Reading a nanobody interface on NADH-quinone reductase subunit F

The surface this nanobody covers is a group of beta strands, together with nearby loops and part of a helix. It belongs to a bacterial protein, Na(+)-translocating NADH-quinone reductase subunit F, of which the sequence here may be a single domain. Nothing has been tested at the bench: all structures and effects on binding are computed predictions.

Target: MVESKKNIHELGVNYINDLLERVGFTIHEVNVDPDHHFQIYAQFKERALLIAVRTAYHPGAGTIDETMRQRLVEEARQLKAVPHFAGLSLTTSAANDSQLDNIDEEGTYEIFFSGMIAVR

Starting nanobody: EVQLVESGGGLVQAGDSLRLSCTASGRGFSDYDYAWFRQAPGKEREFVSVISLQFGILDYADSVRGRFSISADSAKNTVYLQMNSLKPEDTAVYYCAVDETGNSNDYDKAERYDHWGQGTQVTVSS

Predicted starting complex, target first:
Amino acid sequence: MVESKKNIHELGVNYINDLLERVGFTIHEVNVDPDHHFQIYAQFKERALLIAVRTAYHPGAGTIDETMRQRLVEEARQLKAVPHFAGLSLTTSAANDSQLDNIDEEGTYEIFFSGMIAVR
Amino acid sequence: EVQLVESGGGLVQAGDSLRLSCTASGRGFSDYDYAWFRQAPGKEREFVSVISLQFGILDYADSVRGRFSISADSAKNTVYLQMNSLKPEDTAVYYCAVDETGNSNDYDKAERYDHWGQGTQVTVSS
Repeated sequence: MVESKKNIHELGVNYINDLLERVGFTIHEVNVDPDHHFQIYAQFKERALLIAVRTAYHPGAGTIDETMRQRLVEEARQLKAVPHFAGLSLTTSAANDSQLDNIDEEGTYEIFFSGMIAVR
Repeated sequence: EVQLVESGGGLVQAGDSLRLSCTASGRGFSDYDYAWFRQAPGKEREFVSVISLQFGILDYADSVRGRFSISADSAKNTVYLQMNSLKPEDTAVYYCAVDETGNSNDYDKAERYDHWGQGTQVTVSS
């Protein structure tokens, strides 16, 4: 049985977390629950980010629905952070359609995204 | 010290597209935040868009979201503003600005930005 989107969601969250740490952010919280409105709360000096991360298999990209967007914006306001959305696209070295859920093979994968976009 | 030169402005009709360029001189192009602001006659300077190259962050003013797109080409030290579906209300002098510190949430505050270009005129006729 092909395993769930939860595996690629956690890979996407870890990808953004690692990127933020590499560029100098302090990570206040990481949440890998895909039903939670945010996955990362991070800070670089005065810059505080509340980030929803969603990941999908290529050619798609992660998306956030309106309900989650509204919850993200409201919690960011309470934390005095800026809400952002990172929509990620993931591929593997295997055939795109037949082996996308086999991420934990010793094979490789690539994650693509075009940036974290502030939401309102 | 970073210097910015805008280009690509002009006279267009409503519904047209136009792309502005902002070429940066100096070192550290990819380390900074670059923004577009605009100023119409008799109005205050207004935030349009920002790109943080170091952090991969983008933002847009509500009035342009979905119509304008910011991007960069690090090989050319150039930031772009693609403006689609232009409206007469978009008529303004467009300024490129840079924040060399990258440490503030205040993307839309002009005070955040250390250096400014001289501007390029965009005129959208009805």

Residues are numbered sequentially along each chain, not by an antibody scheme. At the start, binder D33 forms a salt bridge with target R47. In the binder's CDR2 loop, F55 lies against target V23, F25, F44 and R47, while G56 and L58 pair their backbone with the target strand from M116 to A118. CDR3 reaches target K45, R47, A48, V82 and H84. Each candidate carries mutations in the binder and is compared with the baseline, the best design so far.

1. Binder S52 hydrogen-bonds to target R47, and G102 grazes target F44 and R47. Is S52Y+G102Y a predicted gain or loss for binding? Seemingly a large loss. The candidate cannot be placed reliably on the target. Two bulky rings may simply not fit where such small residues sit beside the arginine.

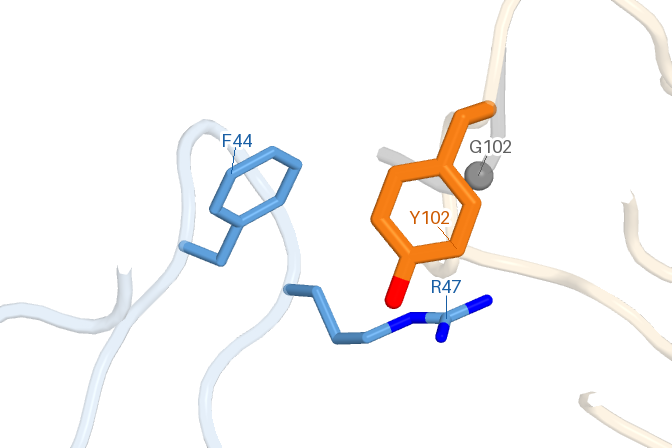
G102Y, overlaid on the baseline pose near target F44 and R47, with the old side chain gray, the new one orange and target residues blue. Here and below, any dashes link polar atoms that lie close in one sampled model; the description keeps to bonds found in a majority of the models.

2. Binder Q54 brushes target V23, and I57 rests on target L49 and M116. Does Q54K+I57L hold the target more firmly than the baseline does? Yes, more firmly, as modelled, and this becomes the baseline. K54 only skims target V23 and F44, but L57 adds target R47 and H84 to its packing. Leucine branches farther from the backbone than isoleucine and may fill this spot better, though the lysine could also contribute.

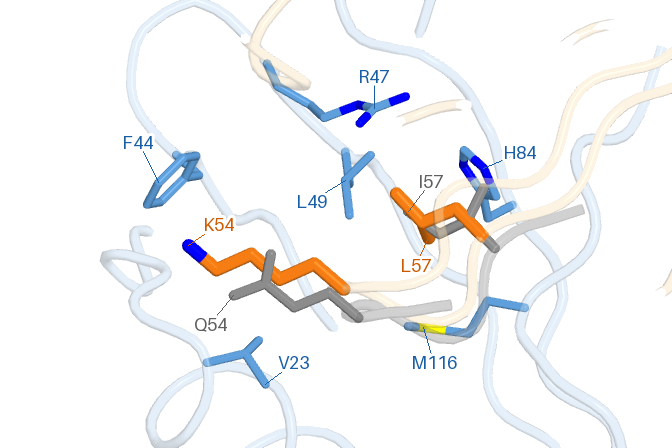
I57L and Q54K with target V23, F44, R47, L49, H84 and M116.

3. Binder D33 and L57 both meet target R47, while N105 lies on target R47 and V82 and hydrogen-bonds to the backbone of A48 and K80. Should D33E+L57I+N105R be avoided? Yes, predicted binding drops sharply. E33 keeps the salt bridge, but R105 touches only target E46, and binder I57, S52, F55 and G102 all lose contacts with target R47. The network around that arginine appears to unravel, with no single mutation clearly responsible.

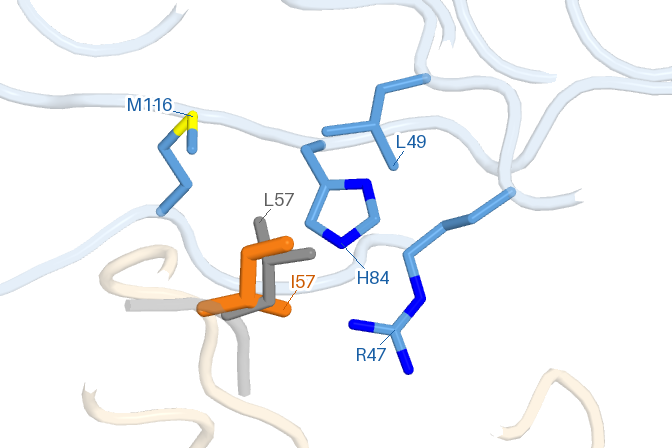
L57I with target R47, L49, H84 and M116.

4. Binder G56 makes a backbone hydrogen bond with target M116. N103 makes one with target R47 and rests on F44 and K45, while Y107 grazes target R47, V82 and A118. Is G56P+N103Y+Y107M expected to bind worse? Yes, worse. P56 keeps its bond and M107 leans on target R47, but Y103 retains only its packing. The missing backbone bond is one plausible cost.

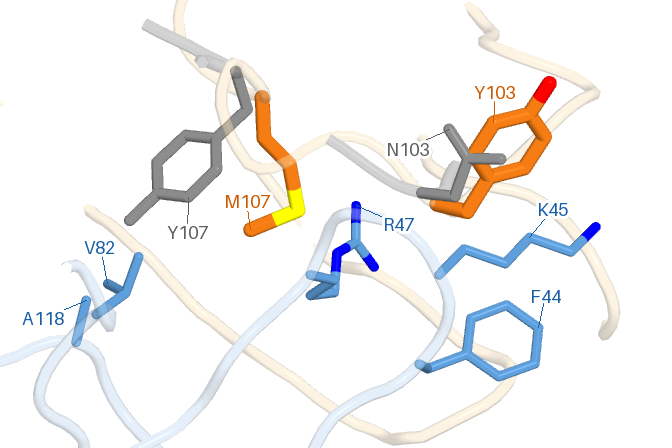
N103Y and Y107M with target F44, K45, R47, V82 and A118.

5. Binder D59 sits on target A118 and forms a salt bridge with R120, and N105 bonds to the target backbone at A48 and K80. With D59T+N105Q, is predicted binding tightened or loosened? Greatly loosened, by the look of it, and no dependable pose emerges. Threonine removes the charge, and glutamine carries the amide one carbon farther out, so two polar anchors may fail together.

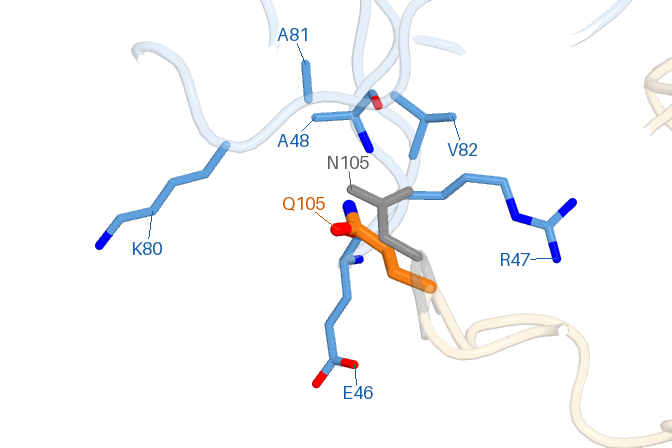
N105Q with target E46, R47, A48, K80, A81 and V82.

6. Binder S52 bonds to target R47, and N105 to the backbone of target A48 and K80. Would swapping the baseline for S52T+N105L improve our hit? No, it is a predicted setback. T52 has no stable contact, L105 merely rests on target R47, and binder G102 loses its bond to that arginine. Leucine resembles asparagine in size, but its side chain cannot hydrogen-bond, which probably matters here.

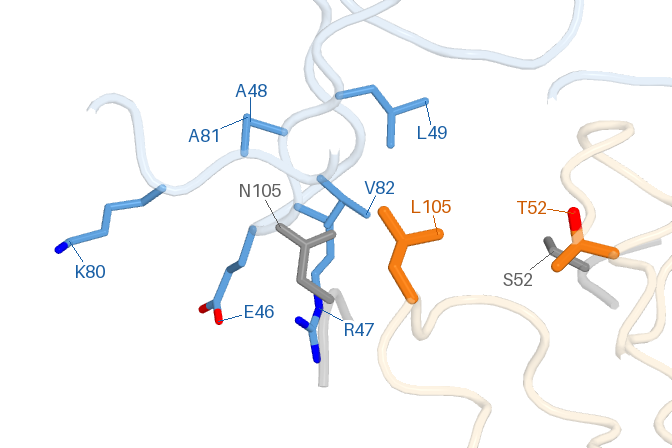
N105L and S52T with target E46, R47, A48, L49, K80, A81 and V82.

7. Binder K54 skims target V23 and F44, while L58 lies on target I117 and pairs with the backbone of M116 and A118. Does K54I+L58V count as a gain or a loss? A large predicted loss, with no trustworthy placement on the target. The shorter valine may cover target I117 poorly, but without a pose that remains a guess.

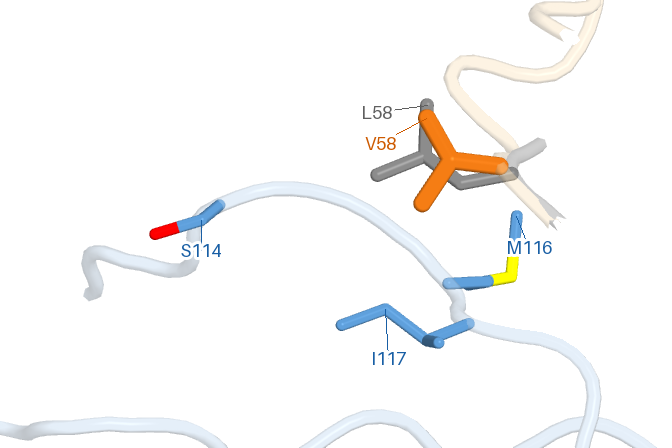
L58V, overlaid on the baseline pose near target S114, M116 and I117.

8. Binder L57 nestles among target R47, L49, H84 and M116, and S104 brushes target R47. Is the target held more firmly with L57Y+S104D? No, far less firmly, according to the prediction, and the complex has no reliable pose. Tyrosine may overfill the leucine's site, and an acid near the arginine is evidently no guarantee of a rescue.

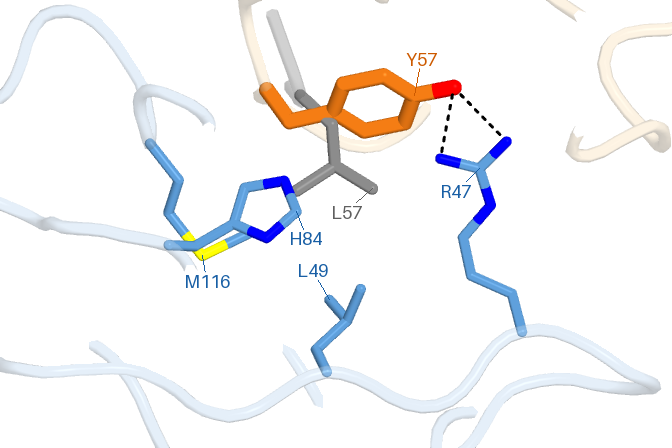
L57Y with target R47, L49, H84 and M116.

9. Binder D106 has no lasting target contact, and Y107 grazes target R47, V82 and A118. Should D106Y+Y107M be avoided? Not necessarily; it is predicted to be neutral, so the baseline stays. Y106 brushes target V82, M107 lies on target R47, and binder D108 replaces D62 in a salt bridge with target R120. These exchanges may roughly cancel.

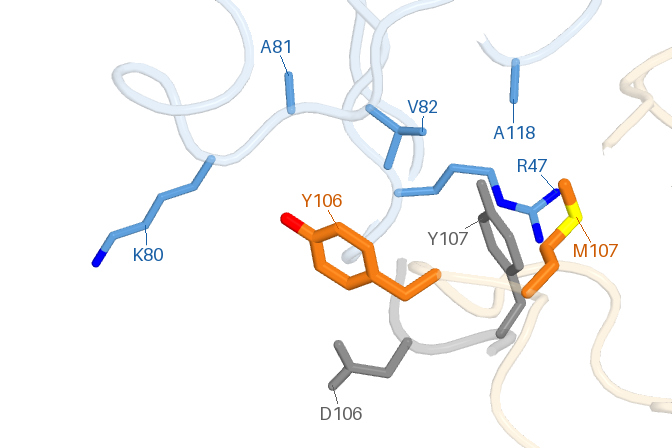
Y107M and D106Y with target R47, K80, A81, V82 and A118.

10. Binder S52 and N103 both hydrogen-bond to target R47, and N103 also covers target F44 and K45. Is S52R+N103G going to bind worse? Yes, much worse, as computed. G103 loses its hold, R52 puts a positive charge beside target R47, and binder D33 loses its salt bridge. Repulsion and a floppier loop probably outweigh a new contact between binder L58 and target G115.

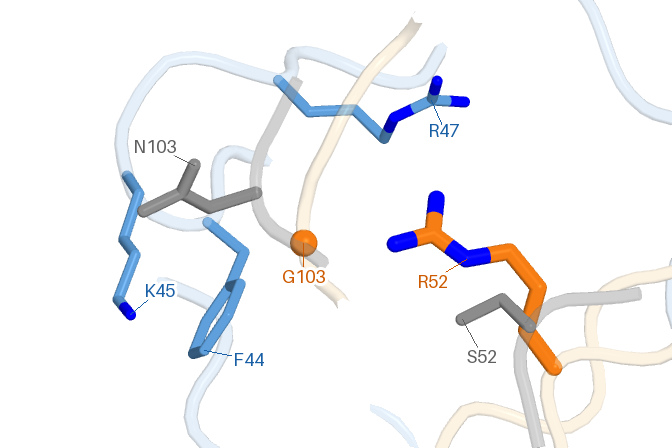
N103G and S52R with target F44, K45 and R47.

11. Binder G56 pairs with the backbone of target M116, next to L57 on target R47, L49, H84 and M116. Does G56P+L57I tighten or loosen binding? It loosens it, in the model. P56 keeps the bond and reaches target L19, but I57 lets go of target R47, and binder D62 loses its salt bridge with target R120. This fits a preference for leucine at 57, although proline's rigidity could also be a cost.

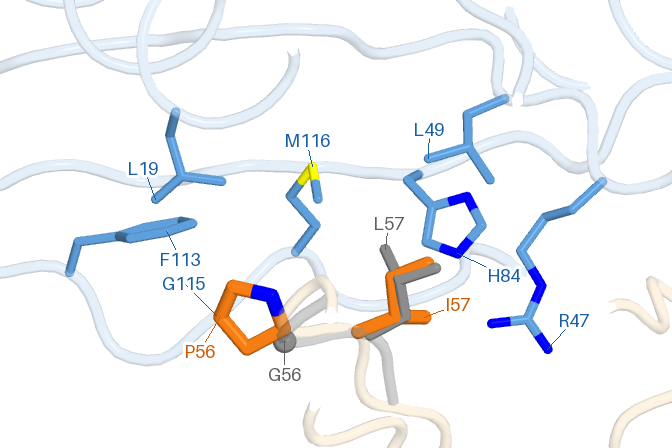
L57I and G56P with target L19, R47, L49, H84, F113, G115 and M116.

12. Binder S52 bonds to target R47, L58 rests on target I117, and N103 engages target F44, K45 and R47. Would S52T+L58F+N103K improve on the baseline? No, a setback is predicted. T52 keeps the bond and F58 spreads over target G115, M116 and I117, but K103 only grazes target E46. Binder F55 and G102 lose target R47, though G102 picks up target E46 and K54 settles on target F44. Weaker engagement of the arginine may outweigh the added packing.

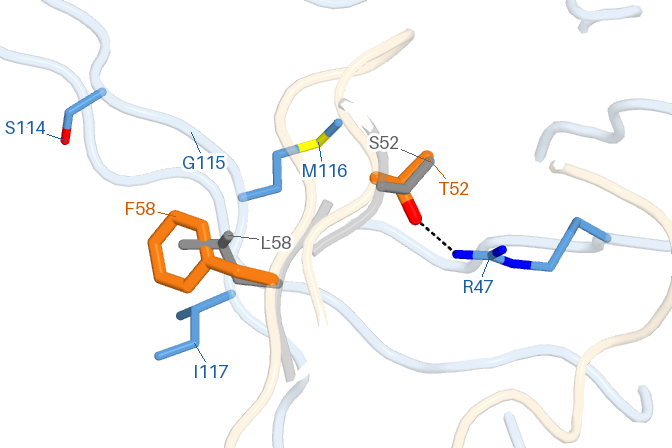
L58F and S52T with target R47, S114, G115, M116 and I117.

13. Binder K54 lightly touches target V23 and F44, and F55 sits against target V23, F25, F44 and R47. Is K54R+F55Y a gain or a loss? Seemingly a large loss in predicted binding. Yet Y55 keeps the same neighbours, and R54 packs against target V23 and bonds to its backbone. The contacts do not explain the result; burying a hydroxyl in a greasy site is one possibility.

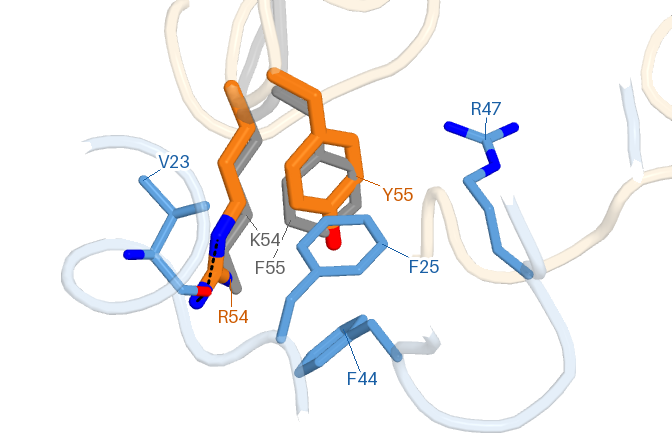
F55Y and K54R with target V23, F25, F44 and R47.

14. The side chain of binder S52 and the backbone of G102 each bond to target R47. Does S52T+G102P grip more firmly than the baseline? No, less firmly, by prediction. Both new residues only brush the arginine. Proline restricts the backbone and may prevent the geometry that glycine allows.

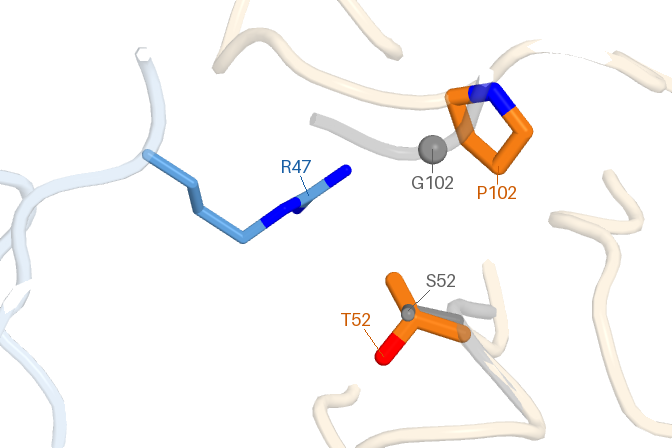
G102P and S52T with target R47.

15. Binder G56 pairs with the backbone of target M116, and D106 makes no consistent contact. Should G56A+D106Y be avoided? No, it boosts predicted binding and becomes the baseline. A56 keeps the bond, Y106 has no consistent contact either, and binder D62 loses its salt bridge with target R120. The contacts leave the gain unexplained, though alanine may steady the loop.

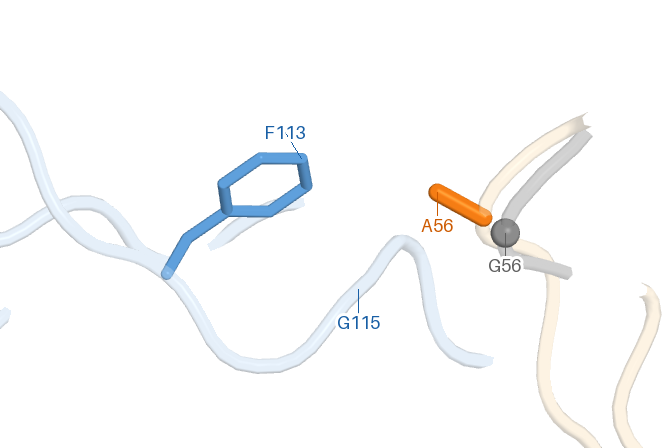
G56A with target F113 and G115.

16. In this baseline, binder L58 lies on target I117, N103 rests on target K45, and A110 has no regular contact. Is L58F+N103T+A110E expected to bind worse? No, better, and it becomes the baseline. F58 adds target G115 while keeping its strand pairing. T103 covers target F44 and K45 and makes backbone bonds with E46 and R47, while E110 stays unengaged. Binder A56 gains target F113, Y106 takes over target V82 from N105, and S52 and S104 lose their bonds to target R47. Broader packing and backbone pairing probably more than repay those losses.

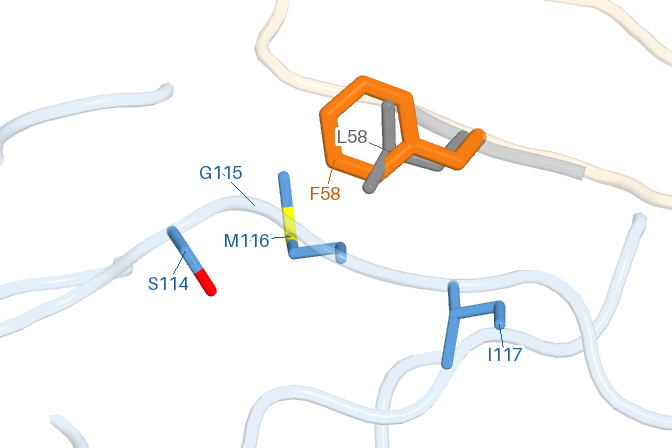
L58F with target S114, G115, M116 and I117.

17. Binder F58 covers target G115 and I117, T101 has no stable contact, and Y107 now lies on target V82 and H84, hydrogen-bonding to the histidine. With F58L+T101S+Y107M, is binding tightened or loosened? Loosened, as modelled. L58 gives up target G115, S101 stays unengaged, and M107 rests only on target R47. Binder T103 loses both backbone bonds and A56 loses target F113. Binder S52 and S104 regain target R47, and D62 its salt bridge with target R120, but these apparently cannot compensate.

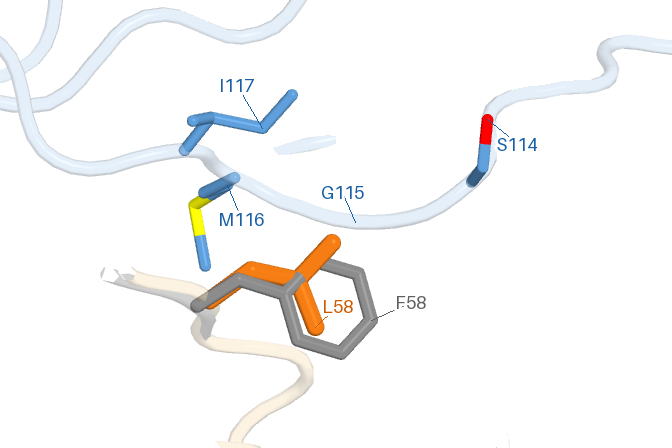
F58L with target S114, G115, M116 and I117.

The best design overall is candidate 16, which carries Q54K+G56A+I57L+L58F+N103T+D106Y+A110E. Its interface is modelled with confidence, and it is predicted to bind far better than the starting nanobody.

Final nanobody: EVQLVESGGGLVQAGDSLRLSCTASGRGFSDYDYAWFRQAPGKEREFVSVISLKFALFDYADSVRGRFSISADSAKNTVYLQMNSLKPEDTAVYYCAVDETGTSNYYDKEERYDHWGQGTQVTVSS

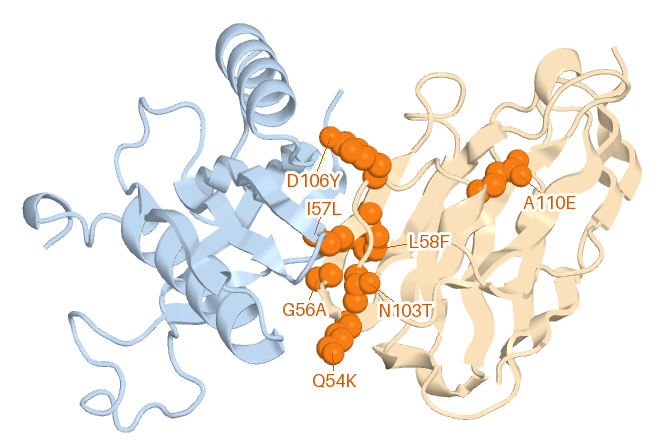
The final complex, with the target pale blue, the binder pale orange and side chains that differ from the start as orange spheres.

What does this target want from a binder? Because mutations come in groups, each preference is an inference. The predictions favor surrounding target R47 with an acid at binder 33, nonpolar packing from F55 and L57, and backbone bonds from G102 and T103. Along the target strand from M116 to A118, they favor backbone pairing through a small alanine at binder 56 and a broad phenylalanine at 58, with D59 meeting target R120. In CDR3, they favor asparagine at 105 to bond with the backbone of target A48 and K80, and tyrosines at 106 and 107 against target V82, the latter also reaching H84.

The predictions disfavor candidates with bulk or positive charge at binder 52, proline at 56 or 102, tyrosine at 55, 57 or 102, or any of the tested replacements for N105. Even modest changes, such as isoleucine at 57 or threonine at 52, accompany predicted losses, so the shape of a side chain seems to matter here along with its chemistry.